# Shaping a nanobody against a DhaL domain-containing protein

The target is a DhaL domain-containing protein from Streptomycetaceae, and the sequence here may be just one domain of it. Its binding site spans helices and adjoining loops, with a mix of nonpolar, polar and charged side chains.

Target sequence: MDDTTPLLTAVDRLADRLRALPQSRLRAGAAAEGLALARELSARAQRLEEPGTPPRIMPDAGLFVVADQVAVAGHDLVHALERAPGGSGGGRVAQGVTEAVALVVETAGRCGV

Starting binder, a 125-residue nanobody: EVQLVESGGGLVQAGGSLRLFCAASGFTISNMAMAWLRQAPGKRREWVAYISSYGITLYADSVRDRFTISRDNAKNTVSLQMNSLKPEDTAIYFCAAQKGRGAYVYPHEDGYDHWGQGTQVTVSS

This is the structural model for those sequences.
Amino acid sequence: MDDTTPLLTAVDRLADRLRALPQSRLRAGAAAEGLALARELSARAQRLEEPGTPPRIMPDAGLFVVADQVAVAGHDLVHALERAPGGSGGGRVAQGVTEAVALVVETAGRCGV
Amino acid sequence: EVQLVESGGGLVQAGGSLRLFCAASGFTISNMAMAWLRQAPGKRREWVAYISSYGITLYADSVRDRFTISRDNAKNTVSLQMNSLKPEDTAIYFCAAQKGRGAYVYPHEDGYDHWGQGTQVTVSS
């Protein structure tokens, strides 16, 4: 049973939609919103995998890389959640999935996708 | 002790193909993200391609659909297949490694923990 599927699906869908945006939409804010999401998802993954180590900040790599940054960050968070040792196990993973999906959906709304 | 060694560079005609290899020794790449960066004469080092420890790939827009990064954890190597080469691809190509499993895409050199010495690629018109 894969509790992380909703997150994986949401991330891949958003990344695909960001890849399809023209430069004008990316400049107008979609790239900034996507980068902010990628940074948050990456930070969450890093905190799970390396607790106690400050997360590295995903840099701005240009408008057209943002979609791929979202994909990488989201997939890494999926992997980190799947590997998380858990006191309550499914509850903490489920909460992490639910929170991350909400971030992805909210970002998609801000980007108009 | 810790070493990345690039190979496969050379001179090639525009439109041609070249495959670069990067061999790691003194450490295992299986839990590291790996990347290729390049530095053209008079320019800053720029990111070209990235592959996460989980196999997720990213490409700079200038090489998308022409270059393919691959990893072979059993052989402790990373490769870069470069097709449809252009004179603009002329550069020293560096292999680099980033510790950690989390996603981290860094287009500039200060995001990587280990670096190779580089291999020259020259594309003639």
């Amino acid at each position: 049973m894969d509790d992380t599927t909703p997150l994986l699906t949401a991330v891949d869908r958003l990344a695909d939609r960001l890849r399809a945006l023209p430069q004008s939409r990316l400049r107008a804010g979609a790239a900034a919103e996507g980068l902010a999401l990628a940074r948050e998802l990456s930070a969450r993954a890093q905190r799970l995998e390396e607790p106690g180590t400050p997360p590295r900040i995903m840099p701005d790599a240009g408008l057209f890389v943002v979609a791929d940054q979202v994909a990488v960050a989201g997939h890494d968070l999926v992997h980190a959640l799947e590997r998380a040792p858990g006191g309550s196990g499914g509850g903490r993973v489920a909460q992490g999935v639910t929170e991350a999906v909400a971030l992805v959906v909210e970002t998609a709304g801000r980007c108009g996708v | 002790e810790v070493q990345l060694v690039e190979s496969g560079g050379g001179l090639v005609q525009a439109g041609g193909s070249l495959r670069l290899f990067c061999a790691a020794s003194g450490f295992t790449i299986s839990n590291m993200a790996m990347a290729w960066l390049r530095q053209a004469p008079g320019k800053r080092r720029e990111w070209v391609a990235y592959i996460s420890s989980y196999g997720i790939t990213l490409y700079a827009d200038s090489v998308r659909d022409r270059f393919t990064i691959s990893r072979d954890n059993a052989k402790n190597t990373v490769s870069l297949q470069m097709n449809s080469l252009k004179p603009e691809d002329t550069a020293i190509y560096f292999c680099a490694a980033q510790k950690g499993r989390g996603a981290y895409v860094y287009p500039h050199e200060d995001g990587y923990d280990h670096w190779g010495q580089g291999t020259q690629v020259t594309v003639s018109s």

Every binding verdict comes from a computed interface; neither structures nor outcomes are measured. Numbering is sequential along each chain, not by an antibody scheme. Target residues are marked as such, and all others belong to the binder. Each step makes replacements in the parent sequence, meaning the best design so far.

## 1. Leu58Tyr

Which direction does affinity for the target move with Leu58Tyr?

Prediction: Downward. In CDR2, Leu58 rests against target Asp68 and Val72. With tyrosine there, the binder cannot be placed reliably, so a poor fit for the larger, more polar ring is only an inference. The parent sequence stays unchanged.

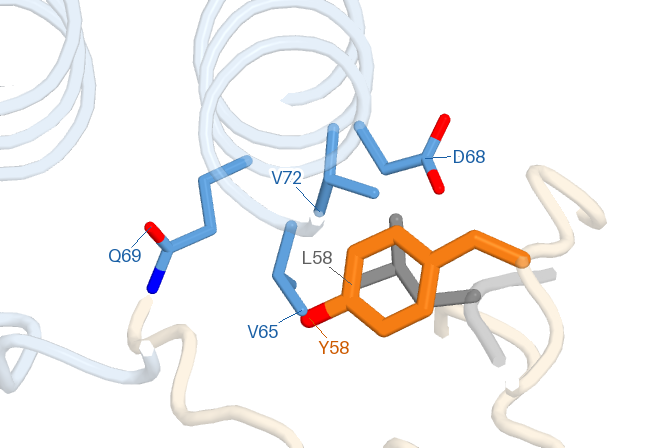
Leu58Tyr is shown with the old side chain in gray, the new in orange, and target Val65, Asp68, Gln69 and Val72 in blue. The close-ups each come from a single predicted structure, whose polar contacts are dashed; only those that persist from model to model count as bonds in the text.

## 2. Leu58Ile

Should Leu58Ile be avoided?

Prediction: No, it boosts modelled binding. Isoleucine meets the same target residues as leucine, Asp68 and Val72. It is equal in size but branches closer to the backbone, which may fit this helical surface more snugly. Ile58 enters the parent sequence.

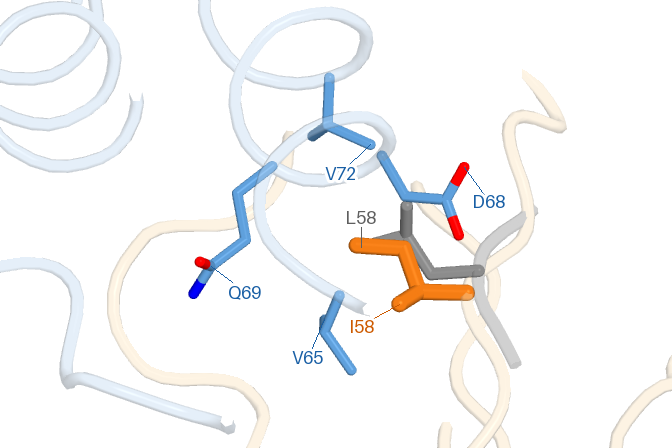
Leu58Ile appears with target Val65, Asp68, Gln69 and Val72.

## 3. Ile58Thr and Val105Glu

Would ordering Ile58Thr with Val105Glu give me a better binder than I have now?

Prediction: No, a far worse one is expected. Ile58 touches target Asp68 and Val72, while Val105 in CDR3 grazes target Pro59. The variant has no dependable binding position. Both replacements make a nonpolar side chain polar, so either could be responsible, and neither is kept.

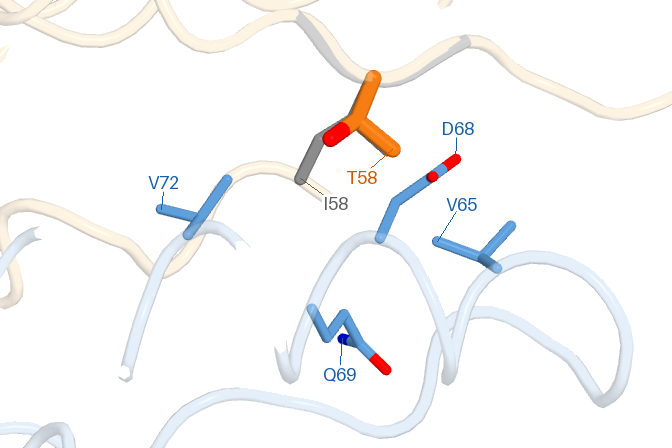
Ile58Thr is overlaid on the earlier design's pose, beside target Val65, Asp68, Gln69 and Val72.

## 4. Tyr106Phe and Pro107Thr

Which way does affinity move with Tyr106Phe and Pro107Thr?

Prediction: Upward. In CDR3, Tyr106 has no consistent partner, whereas Phe106 settles against target Pro59, Ala61 and Gln69. Pro107 touches target Pro59 and Ala61, and threonine retains only the first. Elsewhere, Trp47 leaves target Val65, and Ala103 loses its backbone hydrogen bond to target Asp76. Shedding the hydroxyl may suit the ring to this largely nonpolar patch, though the replacements are not tested separately. Both carry forward.

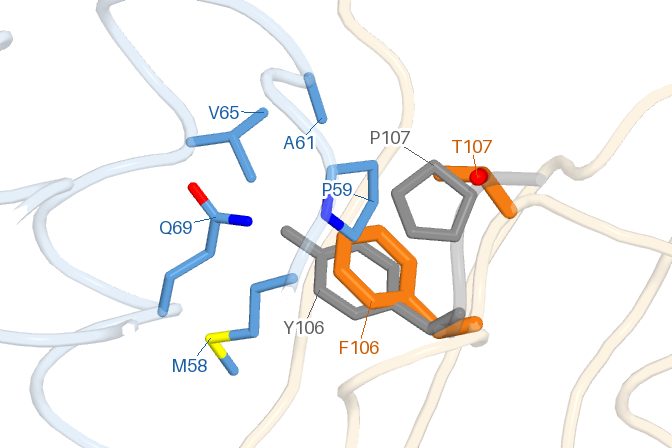
Tyr106Phe and Pro107Thr appear with target Met58, Pro59, Ala61, Val65 and Gln69.

## 5. Tyr54Leu, Thr57Arg and Arg101Asp

Should the combination of Tyr54Leu, Thr57Arg and Arg101Asp be avoided?

Prediction: Yes, computed binding drops sharply. In CDR2, Tyr54 lies against target His79 and Thr57 skims target Asp68, while Arg101 in CDR3 has no stable contact. Asp101 might be repelled by nearby acidic target residues, but the variant's placement is too uncertain to assign a cause. The parent sequence stands.

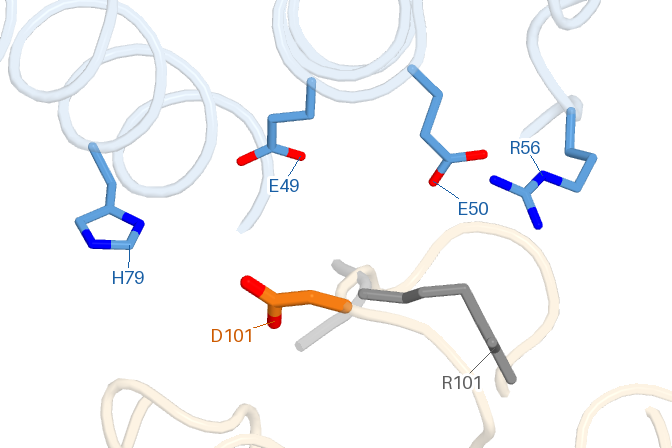
Arg101Asp is shown with target Glu49, Glu50, Arg56 and His79.

## 6. Val105Ser

Would ordering Val105Ser give me a better binder?

Prediction: Yes, a better binder is expected. Val105 leans on target Arg56, while serine makes no lasting contact. Nearby, the Ala103 backbone regains its hydrogen bond to target Asp76. The benefit may therefore be indirect, with a small polar residue letting CDR3 settle differently. Ser105 is kept.

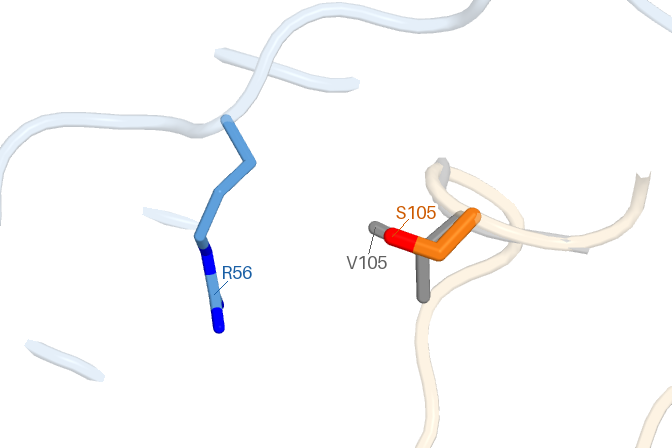
Val105Ser appears beside target Arg56.

## 7. Tyr54Arg and Arg101Ala

Where does affinity go with Tyr54Arg and Arg101Ala?

Prediction: Downward. Arg54 keeps the tyrosine's contact with target His79 and adds a salt bridge to target Asp76. Ala101 has no regular partner, but removes a positive charge from beside target Arg83. Both look helpful, so the contacts do not explain the decline. Neither is adopted.

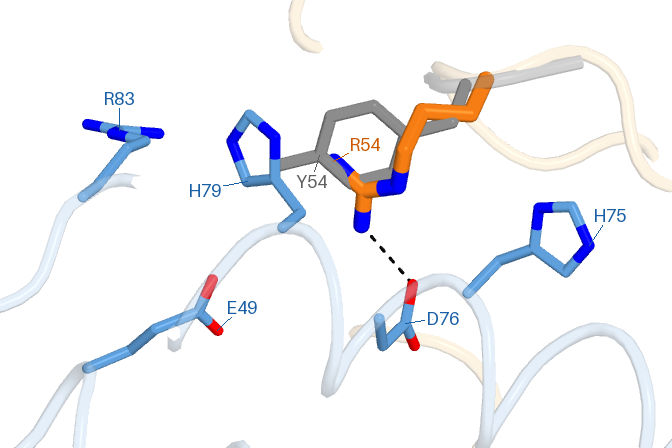
Tyr54Arg is drawn with target Glu49, His75, Asp76, His79 and Arg83.

## 8. Tyr59Asp, Arg101Leu and Thr107Asp

Should I avoid Tyr59Asp, Arg101Leu and Thr107Asp together?

Prediction: Not necessarily; modelled binding is about the same. Leu101 trades arginine's like-charge approach to target Arg83 for contact with target Ala45, Gln46, Glu49 and Asp76. In CDR2, Tyr59 only brushes target Val65 and Asp68, and aspartate puts a second negative charge near the latter. Position 107 stays on target Pro59.

Tyr54 gains a hydrogen bond to target Arg83, but framework Arg64 loses its salt bridge to target Asp68, and Ala103 its bond to target Asp76. Gains and losses plausibly cancel. The parent sequence is retained.

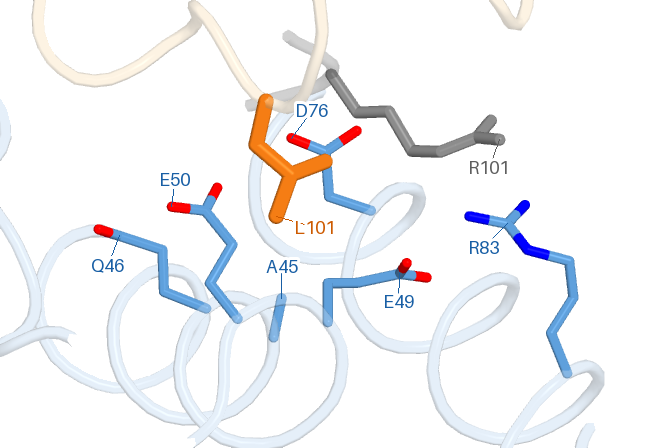
Arg101Leu appears with target Ala45, Gln46, Glu49, Asp76 and Arg83.

## 9. Tyr54Thr and Ile56Ala

Would ordering Tyr54Thr with Ile56Ala improve on my current binder?

Prediction: Yes, it should be a better binder. Thr54 still meets target His79. Ala56 keeps isoleucine's contacts with target Val72 and His75 but gives up target Ala71, and the Tyr59 backbone gains a hydrogen bond to target Asp68. Together, the smaller side chains may let CDR2 sit closer to the helix. Both join the parent sequence.

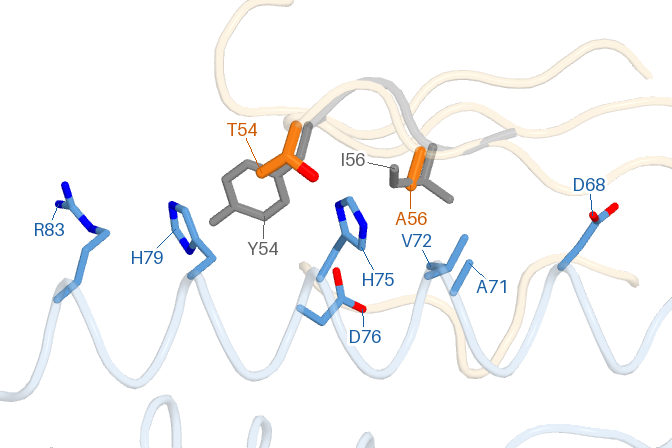
Ile56Ala and Tyr54Thr are shown with target Asp68, Ala71, Val72, His75 and His79.

## 10. Lys99Pro and Ala103Val

Which direction does affinity take with Lys99Pro and Ala103Val?

Prediction: Downward. Position 99 in CDR3 has no firm contact before or after. Ala103 touches target Val72 and bonds through its backbone to target Asp76; valine exchanges both for target Met58. Tyr104 also leaves target Gln46, while Trp47 regains target Val65. Proline's rigid backbone or valine's extra bulk could be rearranging the loop. The pair is discarded.

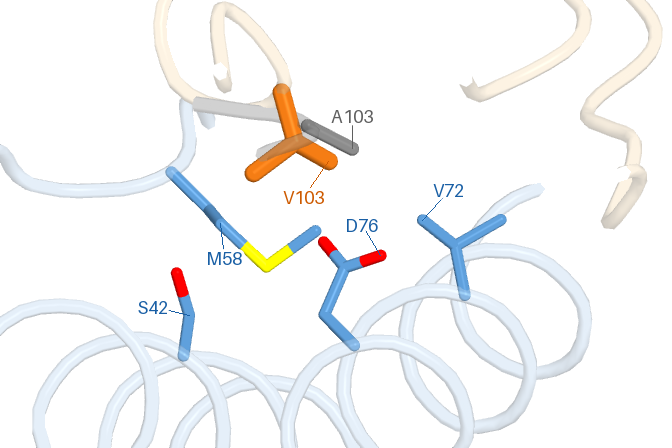
Ala103Val appears with target Ser42, Met58, Val72 and Asp76.

## 11. Thr54Asn and Ala56Trp

Should Thr54Asn with Ala56Trp be avoided?

Prediction: Yes, expected binding falls steeply. Where Thr54 rests on target His79, asparagine only skims target His75 and His79. Trp56 keeps alanine's contact with target His75 but loses target Val72, and the Tyr59 backbone bond to target Asp68 disappears. The bulky indole may prop CDR2 away from the helix, although asparagine could contribute. Neither is kept.

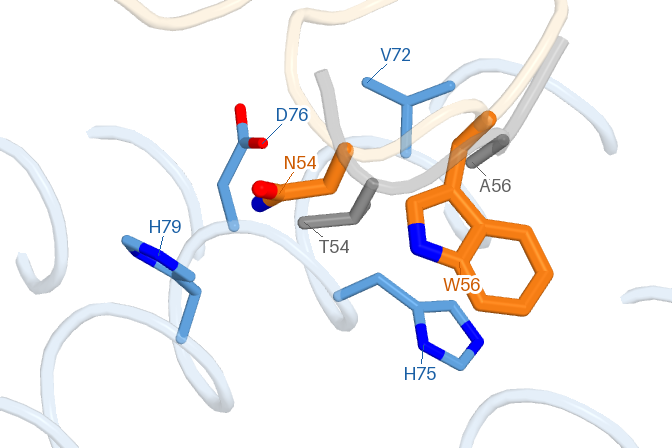
Ala56Trp and Thr54Asn are drawn with target Val72, His75, Asp76 and His79.

## 12. Ser52Asn, Ile58Phe and Tyr104Glu

Would I get a better binder by ordering Ser52Asn, Ile58Phe and Tyr104Glu?

Prediction: No, a much worse one in the model. Ser52 in CDR2 grazes target Asp76, Ile58 touches target Asp68 and Val72, and Tyr104 lies across target Gln46, Arg56 and Met58, hydrogen bonding to that arginine. None of the new residues holds a contact, and the binder shifts. Ala56, Tyr59 and Asp61 lose target Val72, Asp68 and Phe64, respectively. Disturbing both loops at once probably removes too much support. The parent sequence stands.

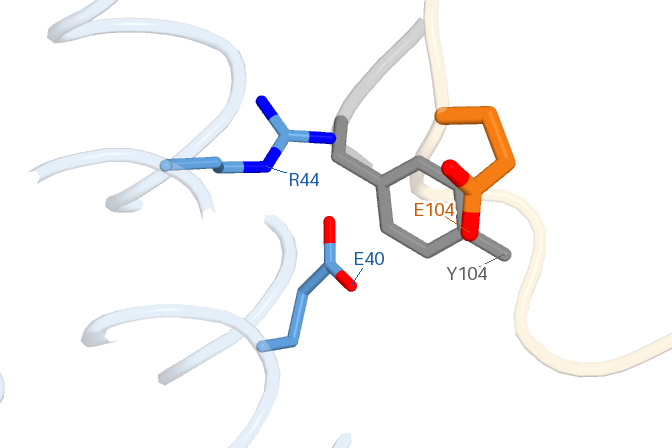
Tyr104Glu is shown with target Glu40 and Arg44, with the old binder overlaid on the new pose.

## 13. Ile58Val and Phe106Tyr

How does affinity move with Ile58Val and Phe106Tyr?

Prediction: Far downward. Ile58 sits on target Asp68 and Val72, and Phe106 on target Pro59, Ala61 and Gln69. The variant yields no trustworthy arrangement to compare. It removes just one carbon and adds one hydroxyl, suggesting that at least one of these positions needs a precise fit. Both replacements are dropped.

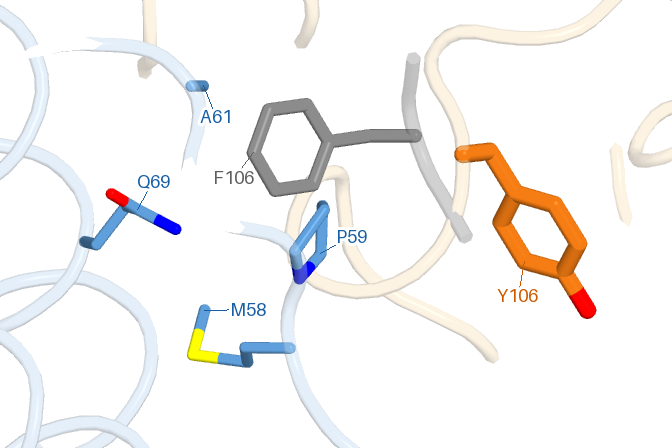
Phe106Tyr is superimposed on the earlier design's pose, with target Met58, Pro59, Ala61 and Gln69.

## 14. Gly102Arg, Ala103Val and Tyr104Trp

Should the set Gly102Arg, Ala103Val and Tyr104Trp be avoided?

Prediction: No, it strengthens computed binding. Gly102 brushes target Asp76, while arginine finds no steady partner. Val103 keeps target Val72 and adds target Met58, losing the backbone bond to target Asp76. Trp104 stays against target Gln46 and Arg56, without tyrosine's hydrogen bond or its contact with target Met58.

Arg101 now reaches target Asp76 and His79, and Phe106 adds target Val65, so CDR3 may fit better as a whole. Ala103Val also appears in the losing pair of step 10, so its companions seem to matter. All three carry forward.

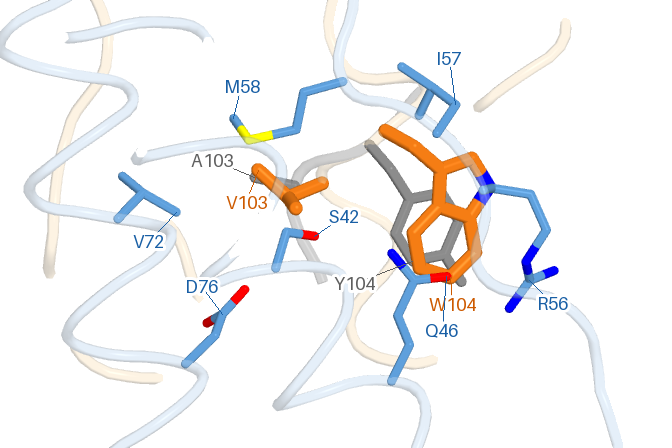
Tyr104Trp and Ala103Val appear with target Gln46, Arg56, Met58, Val72 and Asp76.

## 15. Tyr59Phe

Would ordering Tyr59Phe give me a better binder than the parent sequence?

Prediction: No, a roughly equivalent one is expected. Either residue hydrogen bonds to target Asp68 through its backbone, which probably explains why the hydroxyl matters little. The parent sequence keeps Tyr59.

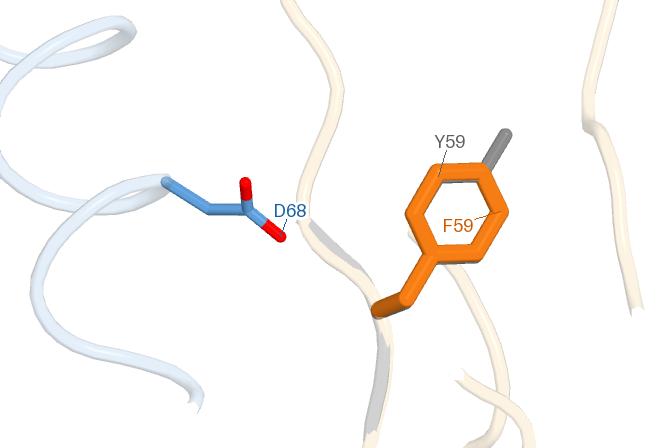
Tyr59Phe is drawn beside target Asp68.

## 16. Tyr59Ser and Arg101Gly

Which way do Tyr59Ser and Arg101Gly move affinity?

Prediction: Steeply downward. Ser59 loses the backbone bond to target Asp68 and merely grazes target Val65. In the parent sequence, Arg101 forms a salt bridge with target Glu49 and lies against target Asp76 and His79, hydrogen bonding to the histidine. Glycine offers only a backbone bond to target Asp76.

Phe106 leaves target Val65, while Ile58, Val103 and Trp104 gain target Gln69, Asp76 and Met58, respectively. These additions apparently cannot offset the lost polar interactions. Neither replacement is kept.

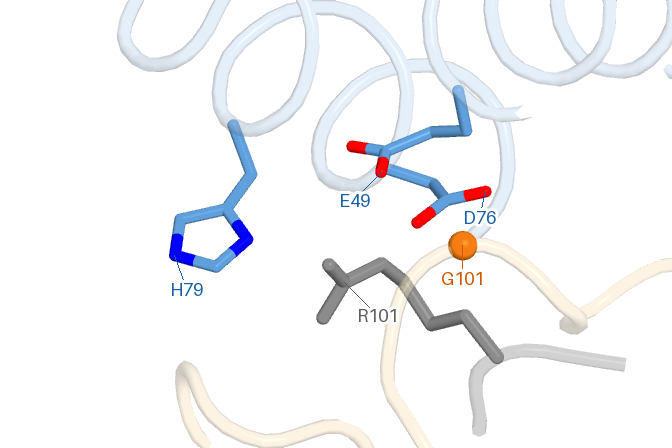
Arg101Gly appears with target Glu49, Asp76 and His79.

## 17. Thr57His, Ile58Lys and Arg101Leu

Should I avoid combining Thr57His, Ile58Lys and Arg101Leu?

Prediction: Yes, modelled binding drops greatly. Thr57 lightly touches target Asp68 and Val72, where Ile58 sits, and Arg101 engages target Glu49, Asp76 and His79. The variant cannot be positioned with confidence. Plausible costs are lysine's charge beside target Val72 and leucine's inability to form a salt bridge. The parent sequence is unchanged.

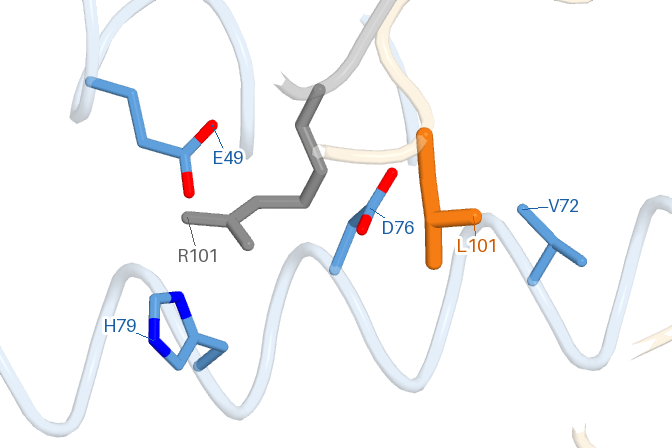
Arg101Leu is shown with target Glu49, Val72, Asp76 and His79.

## 18. Val103Gly and Thr107Met

Would ordering Val103Gly with Thr107Met get me a better binder?

Prediction: No, a worse one is expected. Gly103 exchanges valine's contacts with target Met58 and Val72 for a backbone bond to target Asp76. Met107 presses on target Pro59 and Ala61, which threonine only brushes. Tyr50 gains target Val72, Trp104 gains target Met58, and Thr54 hydrogen bonds to target His75, but Phe106 leaves target Val65. Lost nonpolar contact and a more flexible loop may outweigh the gains, though methionine could share the blame. The pair is not adopted.

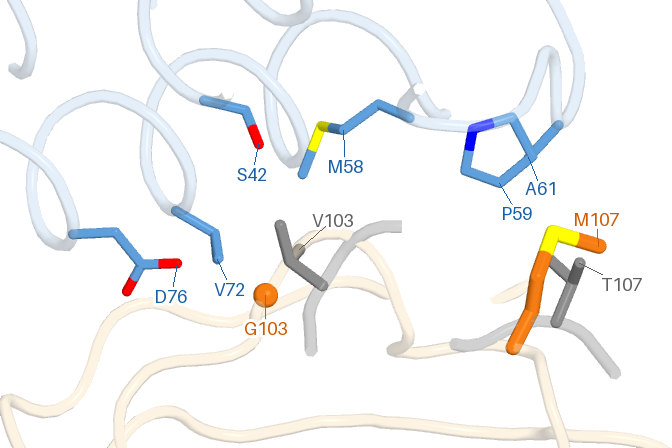
Val103Gly and Thr107Met appear with target Met58, Pro59, Ala61, Val72 and Asp76.

## What this target wants from a binder

The best design comes from step 14 and has a confidently modelled interface, with far better predicted binding than the start. It carries Tyr54Thr, Ile56Ala, Leu58Ile, Gly102Arg, Ala103Val, Tyr104Trp, Val105Ser, Tyr106Phe and Pro107Thr.

Final sequence: EVQLVESGGGLVQAGGSLRLFCAASGFTISNMAMAWLRQAPGKRREWVAYISSTGATIYADSVRDRFTISRDNAKNTVSLQMNSLKPEDTAIYFCAAQKGRRVWSFTHEDGYDHWGQGTQVTVSS

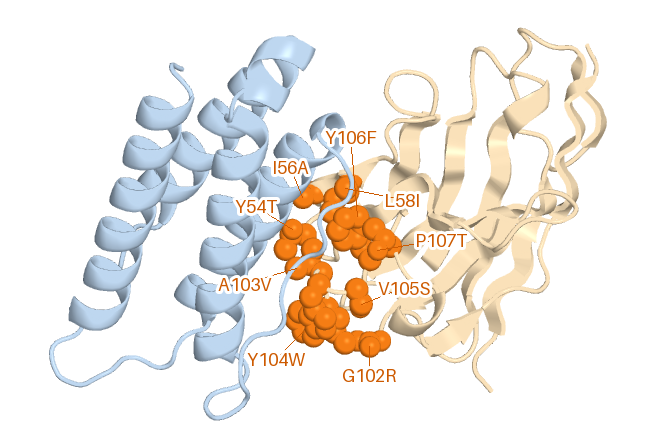
The whole final complex shows the target in pale blue and the binder in pale orange, with side chains that differ from the start as orange spheres.

In CDR2, the predictions favor isoleucine at 58 against target Asp68 and Val72, and the small pair Thr54 and Ala56 along target Val72, His75 and His79. Position 59 accepts tyrosine or phenylalanine while its backbone bonds to target Asp68. Framework Asp61 and Arg64 rest on target Phe64.

In CDR3, they favor Arg101 reaching target Glu49, Asp76 and His79, with nonpolar Val103 between target Met58 and Val72. Aromatic rings cover the rest: Trp104 on target Gln46 and Arg56, and Phe106 on target Pro59, Ala61, Val65 and Gln69. Serine is preferred to valine at 105 despite making no lasting contact. Of the retained replacements, only Leu58Ile and Val105Ser are tested alone; the others are supported as groups.

The predictions discourage tyrosine at 58, along with the tested combinations that replace Ile58, put a bulky ring at 56, restore the hydroxyl at 106, or remove the side chains of Arg101 or Val103 once they engage the target.